# Interface edits in a minibinder against a Streptomyces RidA family protein

Target, a RidA family protein from Streptomyces: MTQKITRINPEHLHKTPGYHHITVVEAGRTAHLAGQCPLDRNGDLVGAGSLEKQIDQVVANAVTALAAVGAGPHHVVRSVIYVVSDQRELLAAAWRRLTESELGPAFTTASTLLGVAQLGFPGQLVEVDLTAALPD

Starting minibinder, 81 residues: GEILDNVSKEELRKILEKAREEKGFRAVLVAPGLDPEHPYMVTIYEIGKGSEWFEFNMTKEVVEKLLEVLKEFPEFKVWVR

The two are predicted to dock like this:
Amino acid sequence: MTQKITRINPEHLHKTPGYHHITVVEAGRTAHLAGQCPLDRNGDLVGAGSLEKQIDQVVANAVTALAAVGAGPHHVVRSVIYVVSDQRELLAAAWRRLTESELGPAFTTASTLLGVAQLGFPGQLVEVDLTAALPD
Amino acid sequence: GEILDNVSKEELRKILEKAREEKGFRAVLVAPGLDPEHPYMVTIYEIGKGSEWFEFNMTKEVVEKLLEVLKEFPEFKVWVR
Repeated sequence: MTQKITRINPEHLHKTPGYHHITVVEAGRTAHLAGQCPLDRNGDLVGAGSLEKQIDQVVANAVTALAAVGAGPHHVVRSVIYVVSDQRELLAAAWRRLTESELGPAFTTASTLLGVAQLGFPGQLVEVDLTAALPD
Repeated sequence: GEILDNVSKEELRKILEKAREEKGFRAVLVAPGLDPEHPYMVTIYEIGKGSEWFEFNMTKEVVEKLLEVLKEFPEFKVWVR
């Protein structure tokens, strides 16, 4: 059974820049992806010192991970974006690049954007957690 | 998604015209799928949106035709993974 995904922005909550306050998913299979990191298939960091190059690698990895379970960015119902930065301008830049990428549909459901002090791999500047509602 | 094999370039052109004219879609993602007989999942959607899309499972041959036809639609952003 194909899951129905409903996006809701109540009138009394603030307007959002592309995501929705609430995403409702009917019962069905759910894929919980591990946080996607800017590593290539050999585990090497791609784009050291470059947030943009690291985002591009994370996007590619996320699409690959979704495809492995028969899903695409349009099946994503929850996302969390971690950026190593205390500068709001870099968070905004990350949001723009992610939403303008082929992963963009993933950020139209419930989403969280955070600046963090560090991420787990040396030199890592970005990580994206995704949850997808799988088609039947 | 809808299975497409043995479709012509003209049929693909009509799908893209419908996507553009009726839905305002401007993005195409070609990614691996799970069906070995139709190994590409192709999604056509509106940039910045995620609530509506066309989704197809295509053979390699149909993807090749689609990419050629997409040259006639330069307003589409196209990603091949």

## The site

The target presents a largely helical surface that includes Ala60, Val63, Ala67, Pro73, His74 and Pro105, with Glu102 in a loop and Arg7 on a strand. The binder meets it with the face of a β-sheet and the adjoining loops. Each candidate is made from the best design so far, called the template, and is compared with it. All structures and binding outcomes are computed predictions, not measurements, and only experiments could confirm them.

## The strands facing His74 and Glu102

The first candidate combines E55L and W79M, and it ranks far worse than the starting design. In the template, binder Glu55 hydrogen-bonds to target His74, while binder Trp79 lies against target Ser101 and Glu102 and hydrogen-bonds to the latter. Leucine and methionine are poor substitutes for these polar interactions. The calculation finds no reliable placement for the binder, so the new contacts are unknown, and neither edit can be blamed alone.

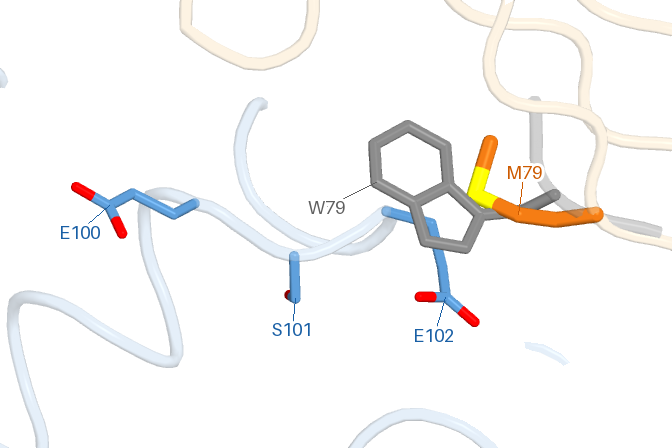
W79M near target Glu100, Ser101 and Glu102, with the old side chain in gray, the new one in orange and target residues in blue. These views use one predicted model apiece and draw its polar contacts as dashes; the text follows the consensus of the predictions, so the two can differ.

Y45W, on strand 3, is expected to enhance affinity. The original tyrosine rests on target Pro105; tryptophan keeps that contact and also reaches target Glu102, probably because its larger ring covers more surface. Elsewhere, binder Met41 gains contact with target His75, binder Ser51 with target Thr108, and binder Glu55 settles against target His74. The backbone hydrogen bond from binder Gly50 to target Arg7 is lost. This candidate becomes the template.

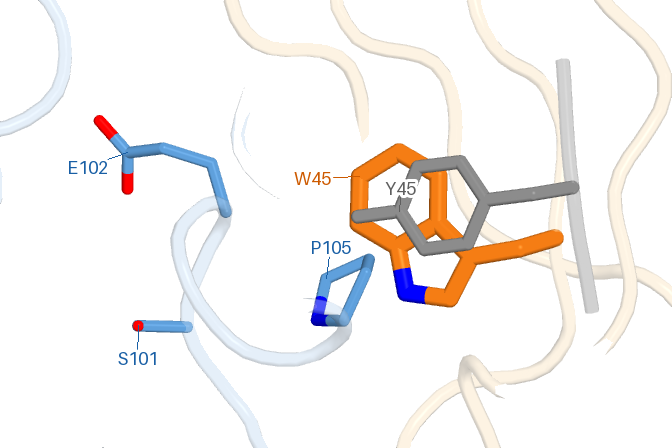
Y45W with target Ser101, Glu102 and Pro105.

The calculation disfavors W79R, on strand 5. Arginine forms a salt bridge with target Glu102 but gives up the tryptophan's contact with Ser101. Other interactions appear, including a hydrogen bond from binder Lys77 to the backbone of target Glu100, while binder Met41, Thr43 and Ile47 lose their respective contacts with target His75, His74 and Glu100. A charge pair apparently does not make up for a broad ring that both covers the surface and donates a hydrogen bond. Trp79 stays.

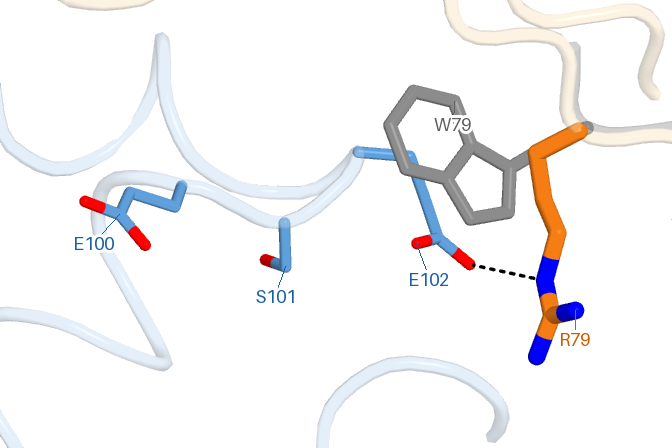
W79R beside target Glu100, Ser101 and Glu102.

## The loop near Glu100 and Thr108

I47V leaves the ranking essentially unchanged. Binder Ile47 leans on target Glu100, whereas valine, one carbon shorter, only grazes it. Binder Ser51 also loses contact with target Thr108. These contacts seem to contribute little, but the edit offers no advantage and the template keeps isoleucine.

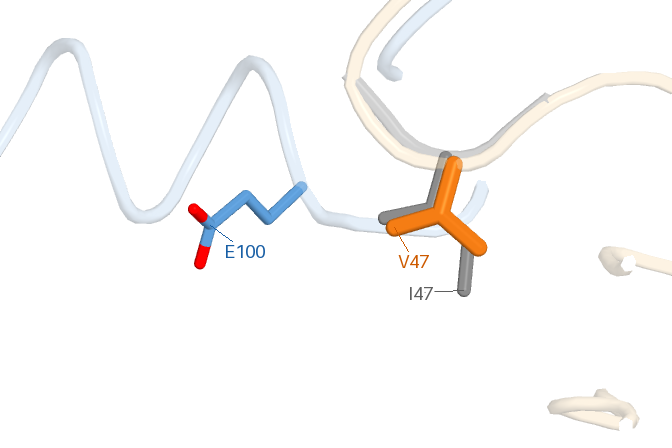
I47V next to target Glu100.

With G50S, the design ranks far worse. Binder Gly50 makes only glancing contact with target Arg7, Pro105 and Thr108. Serine retains a faint contact with Thr108 alone, and neighboring binder Ser51 loses its hold on that residue. Such small changes do not explain so large a penalty. The loop may need glycine's unusual backbone freedom, or may lack room for a side chain.

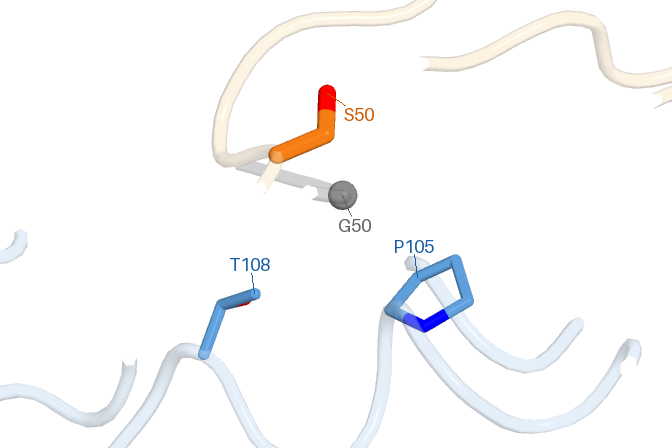
G50S with target Pro105 and Thr108.

## The sheet over the target helices

P32W is expected to reduce affinity and is not retained. Both proline and tryptophan at this strand 2 position sit against target Ala67, so the much larger side chain finds no additional partner. The contacts leave the decline unexplained, although proline's rigidity may help to shape the end of the strand.

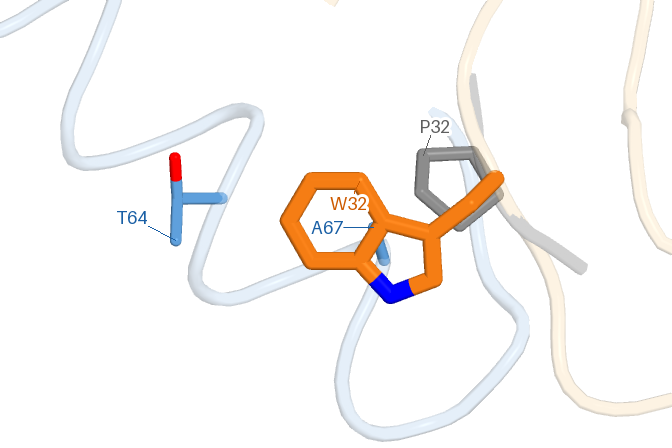
P32W near target Thr64 and Ala67.

Another strand edit, M41E, is disfavored by the calculation. Binder Met41 fits against target Ala71, His74 and His75, while glutamate merely brushes these residues and nearby Gly70 and Gly72. A flexible, nonpolar side chain can mold itself to a methyl group and histidine rings. A carboxylate is costly to remove from water and gains no hydrogen bond here, which likely accounts for the result. Methionine is kept.

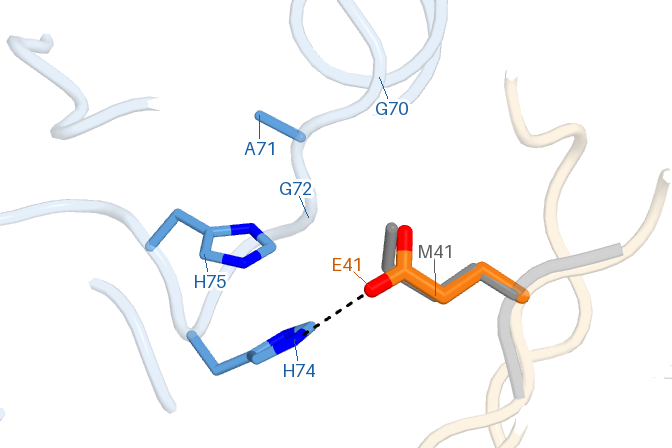
M41E among target Gly70, Ala71, Gly72, His74 and His75.

L29Q ranks worse than the template. Binder Leu29, on strand 2, nestles against target Val63, Pro73 and Glu102; glutamine trades that packing for a hydrogen bond to Glu102. Binder Gly50 and Lys77 gain hydrogen bonds as well, but binder Leu34, Met41 and Ser51 lose contact with target Val69, His75 and Thr108, respectively. The exchange suggests that a close nonpolar fit is worth more here than added hydrogen bonds, and the edit is dropped.

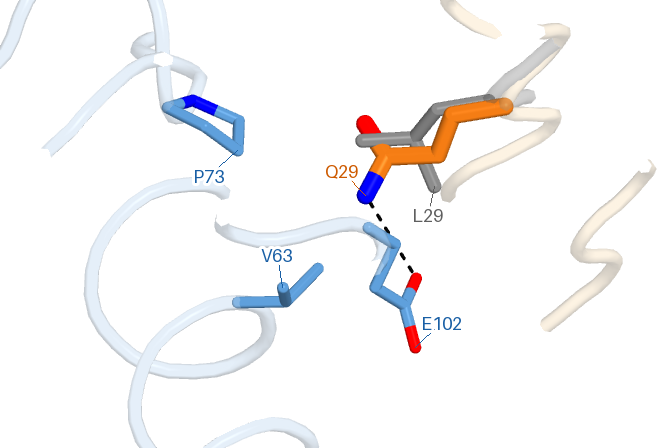
L29Q with target Val63, Pro73 and Glu102.

Together, L29P and P32K are strongly disfavored. They replace the binder leucine that meets target Val63, Pro73 and Glu102 and the binder proline that meets target Ala67. No dependable binding arrangement emerges. Proline lacks the backbone NH used in strand pairing and could distort the sheet at position 29, while lysine brings a charge to a nonpolar contact. Either could contribute, and neither is carried forward.

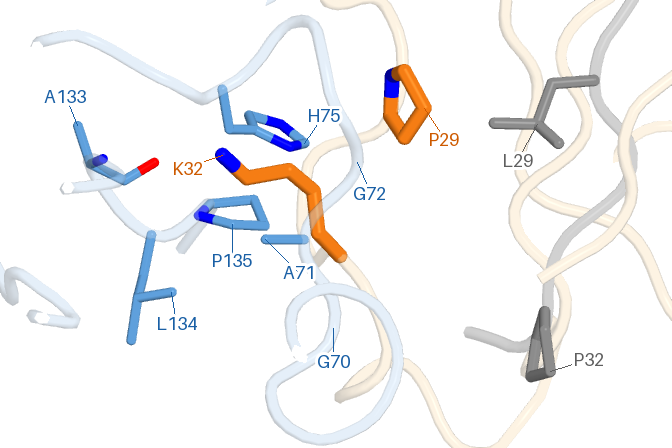
The L29P and P32K variant superimposed on the template's pose, with target Gly70, Ala71, Gly72, His75, Ala133, Leu134 and Pro135.

## Contacts around His74 and Val63

W53H is about neutral in the calculation. In the template, this loop tryptophan spans target Arg7 and His74. The smaller histidine keeps only His74, and binder Leu29 loses contact with target Val63. A smaller ring thus appears sufficient at position 53, though with no clear gain the template retains Trp53.

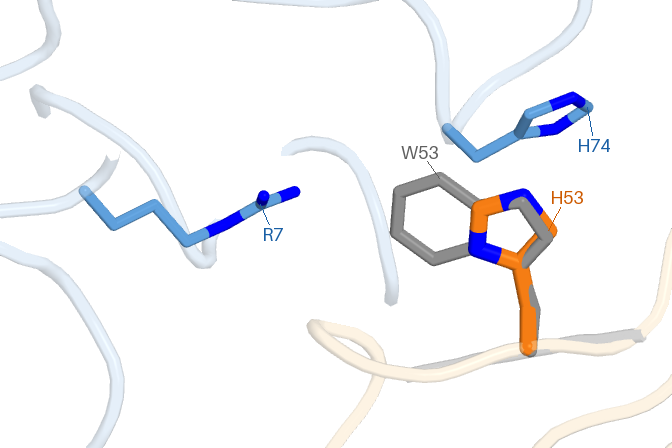
W53H with target Arg7 and His74.

The pairing of L29F with E55L is expected to reduce affinity sharply. The template's Leu29 fits against target Val63, Pro73 and Glu102, and its Glu55 both touches and hydrogen-bonds to target His74. The candidate's position on the target is too uncertain to assign new contacts. Phenylalanine may be too bulky, and leucine cannot supply the hydrogen bond. Both candidates containing E55L lose a well-defined pose, which casts suspicion on that edit without isolating it. The template is unchanged.

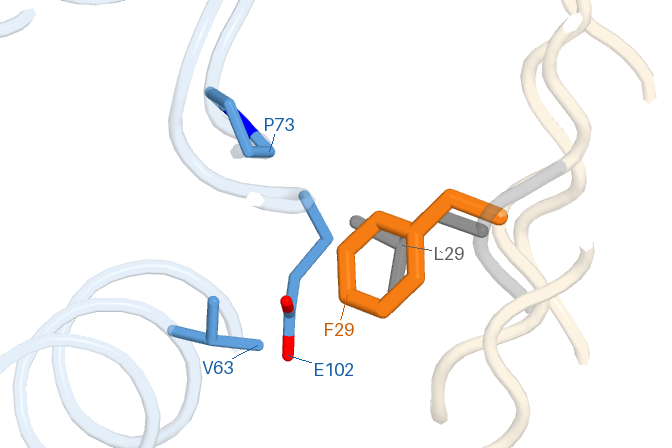
L29F near target Val63, Pro73 and Glu102.

A candidate carrying G48I and R81K ranks far worse and is set aside. Binder Gly48 skims target Thr99, whereas isoleucine has no consistent target partner. At the binder's C-terminus, Arg81 lies across target Ala60 and Val63, and lysine keeps only Val63. Lysine preserves the charge but lacks arginine's flat guanidinium group, and a β-branched isoleucine could strain a loop built around glycine. The two effects cannot be separated.

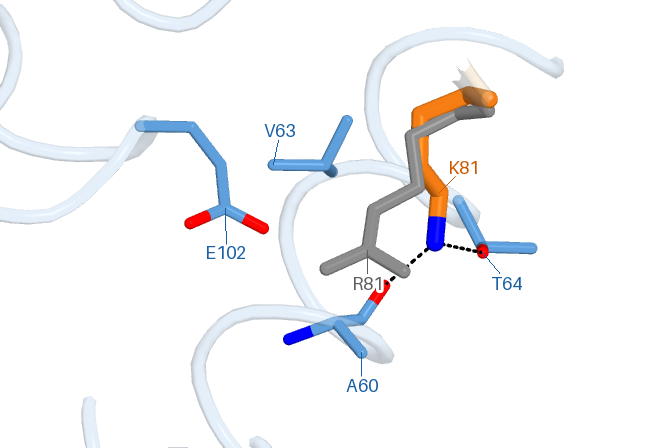
R81K beside target Ala60, Val63, Thr64 and Glu102.

## Strand 2 and the loop facing Arg7

A31L and S51D in combination are favored by the calculation. Binder Ala31 has no lasting contact with the target, but leucine reaches target Val63, which binder Leu29 now no longer touches. Binder Asp51 keeps the serine's contacts with target Arg7 and Thr108. Its negative charge may complement Arg7, although no salt bridge is seen. Either the new nonpolar contact or the charge could underlie the improvement, and both edits enter the template.

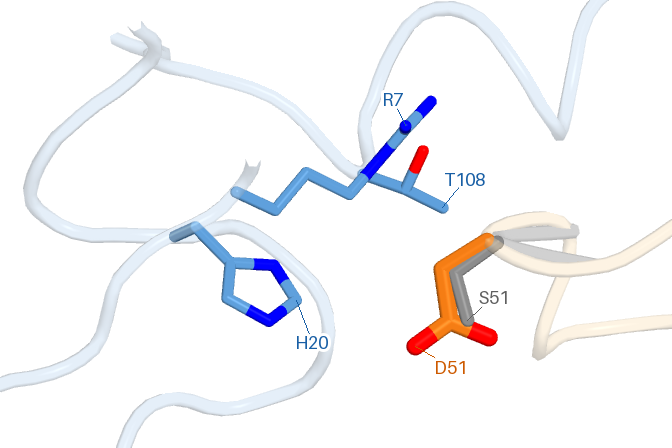
S51D with target Arg7, His20 and Thr108.

D51M with E55R is expected to reduce affinity substantially. Methionine keeps the contacts with target Arg7 and Thr108 and adds His20. Arginine still touches and hydrogen-bonds to target His74 and adds a hydrogen bond to His75, while binder Met41 loses His74. The added contacts therefore give no hint of the outcome. Removing acidic groups near the target's arginine and histidines may be unfavorable, as may the disturbance of Met41. Neither edit is tested alone, and neither is kept.

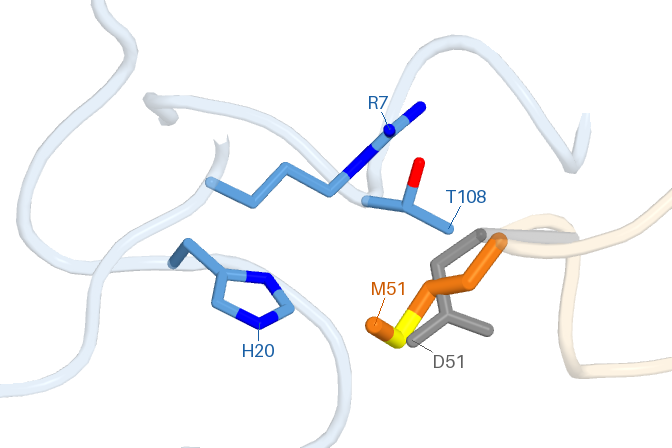
D51M near target Arg7, His20 and Thr108.

The single edit L29R ranks far worse than the template. Binder Leu29 rests on target Pro73 and Glu102. Arginine keeps Pro73 and hydrogen-bonds to His74 and the backbone of Glu102. Binder Trp45 gains contact with target His74 and binder Gly50 bonds to target Arg7, but binder Met41 loses target Ala71 and His74, and binder Asp51 loses target Thr108. As with glutamine, a polar side chain here seems to gain hydrogen bonds at the expense of the surrounding fit. Leucine remains.

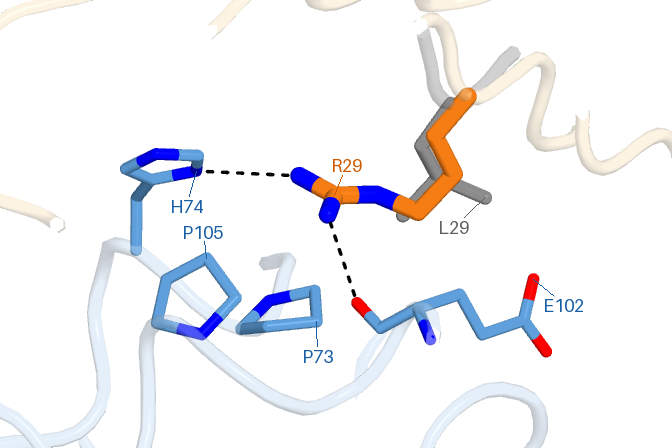
L29R among target Pro73, His74, Glu102 and Pro105.

The calculation strongly disfavors L31Y together with G50P. Binder Tyr31 contacts target Gly72 instead of the leucine's partner, Val63. Binder Pro50 presses on target Pro105 and Thr108, which glycine only skirts, and binder Met41 loses target Ala71 and His74. Tyrosine may be too large for the leucine's place, and proline restricts the backbone at a position where serine is already disfavored. Their shares of the penalty are unknown, and both are left out.

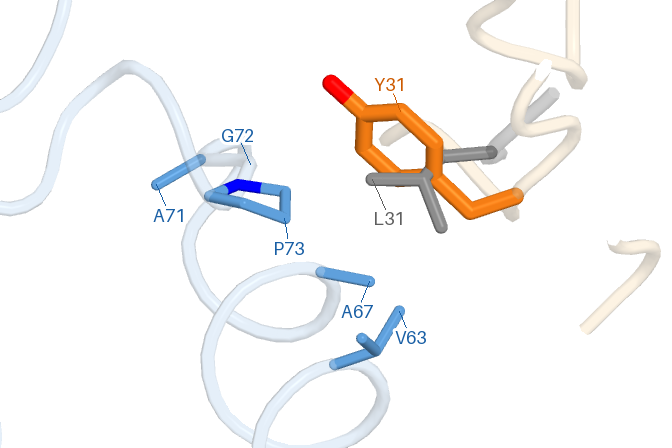
L31Y with target Val63, Ala67, Ala71, Gly72 and Pro73.

## The interface as a whole

The best design carries A31L, Y45W and S51D. It ranks far better than the starting design, and its interface is predicted with confidence.

Final sequence: GEILDNVSKEELRKILEKAREEKGFRAVLVLPGLDPEHPYMVTIWEIGKGDEWFEFNMTKEVVEKLLEVLKEFPEFKVWVR

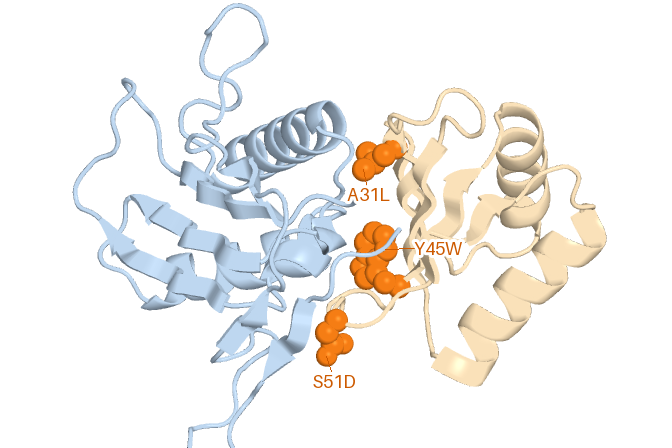
The whole final complex, with the target in pale blue, the binder in pale orange and the side chains that differ from the start as orange spheres.

The predictions favor a binder sheet that covers this target with closely fitting nonpolar and aromatic side chains. Leucine at binder position 29 suits target Pro73 and Glu102, and methionine at 41 suits target Ala71, His74 and His75. Tryptophan is preferred at 45, over target Glu102 and Pro105, and at 79, where it also hydrogen-bonds to Glu102. Leu31 against target Val63 and Asp51 near target Arg7 are favored as a pair.

Binder Glu55 hydrogen-bonds to target His74, and binder Arg81 forms a salt bridge with target Glu102 in the final model. Both appear worth keeping, although they are only ever changed alongside other residues. Binder positions 47 and 53 tolerate the smaller valine and histidine.

The calculations argue against polar or charged replacements for binder Leu29 and Met41, arginine in place of Trp79, tryptophan in place of Pro32, and replacing Gly50. On this surface, an extra hydrogen bond or salt bridge is not predicted to help when it comes at the cost of close packing.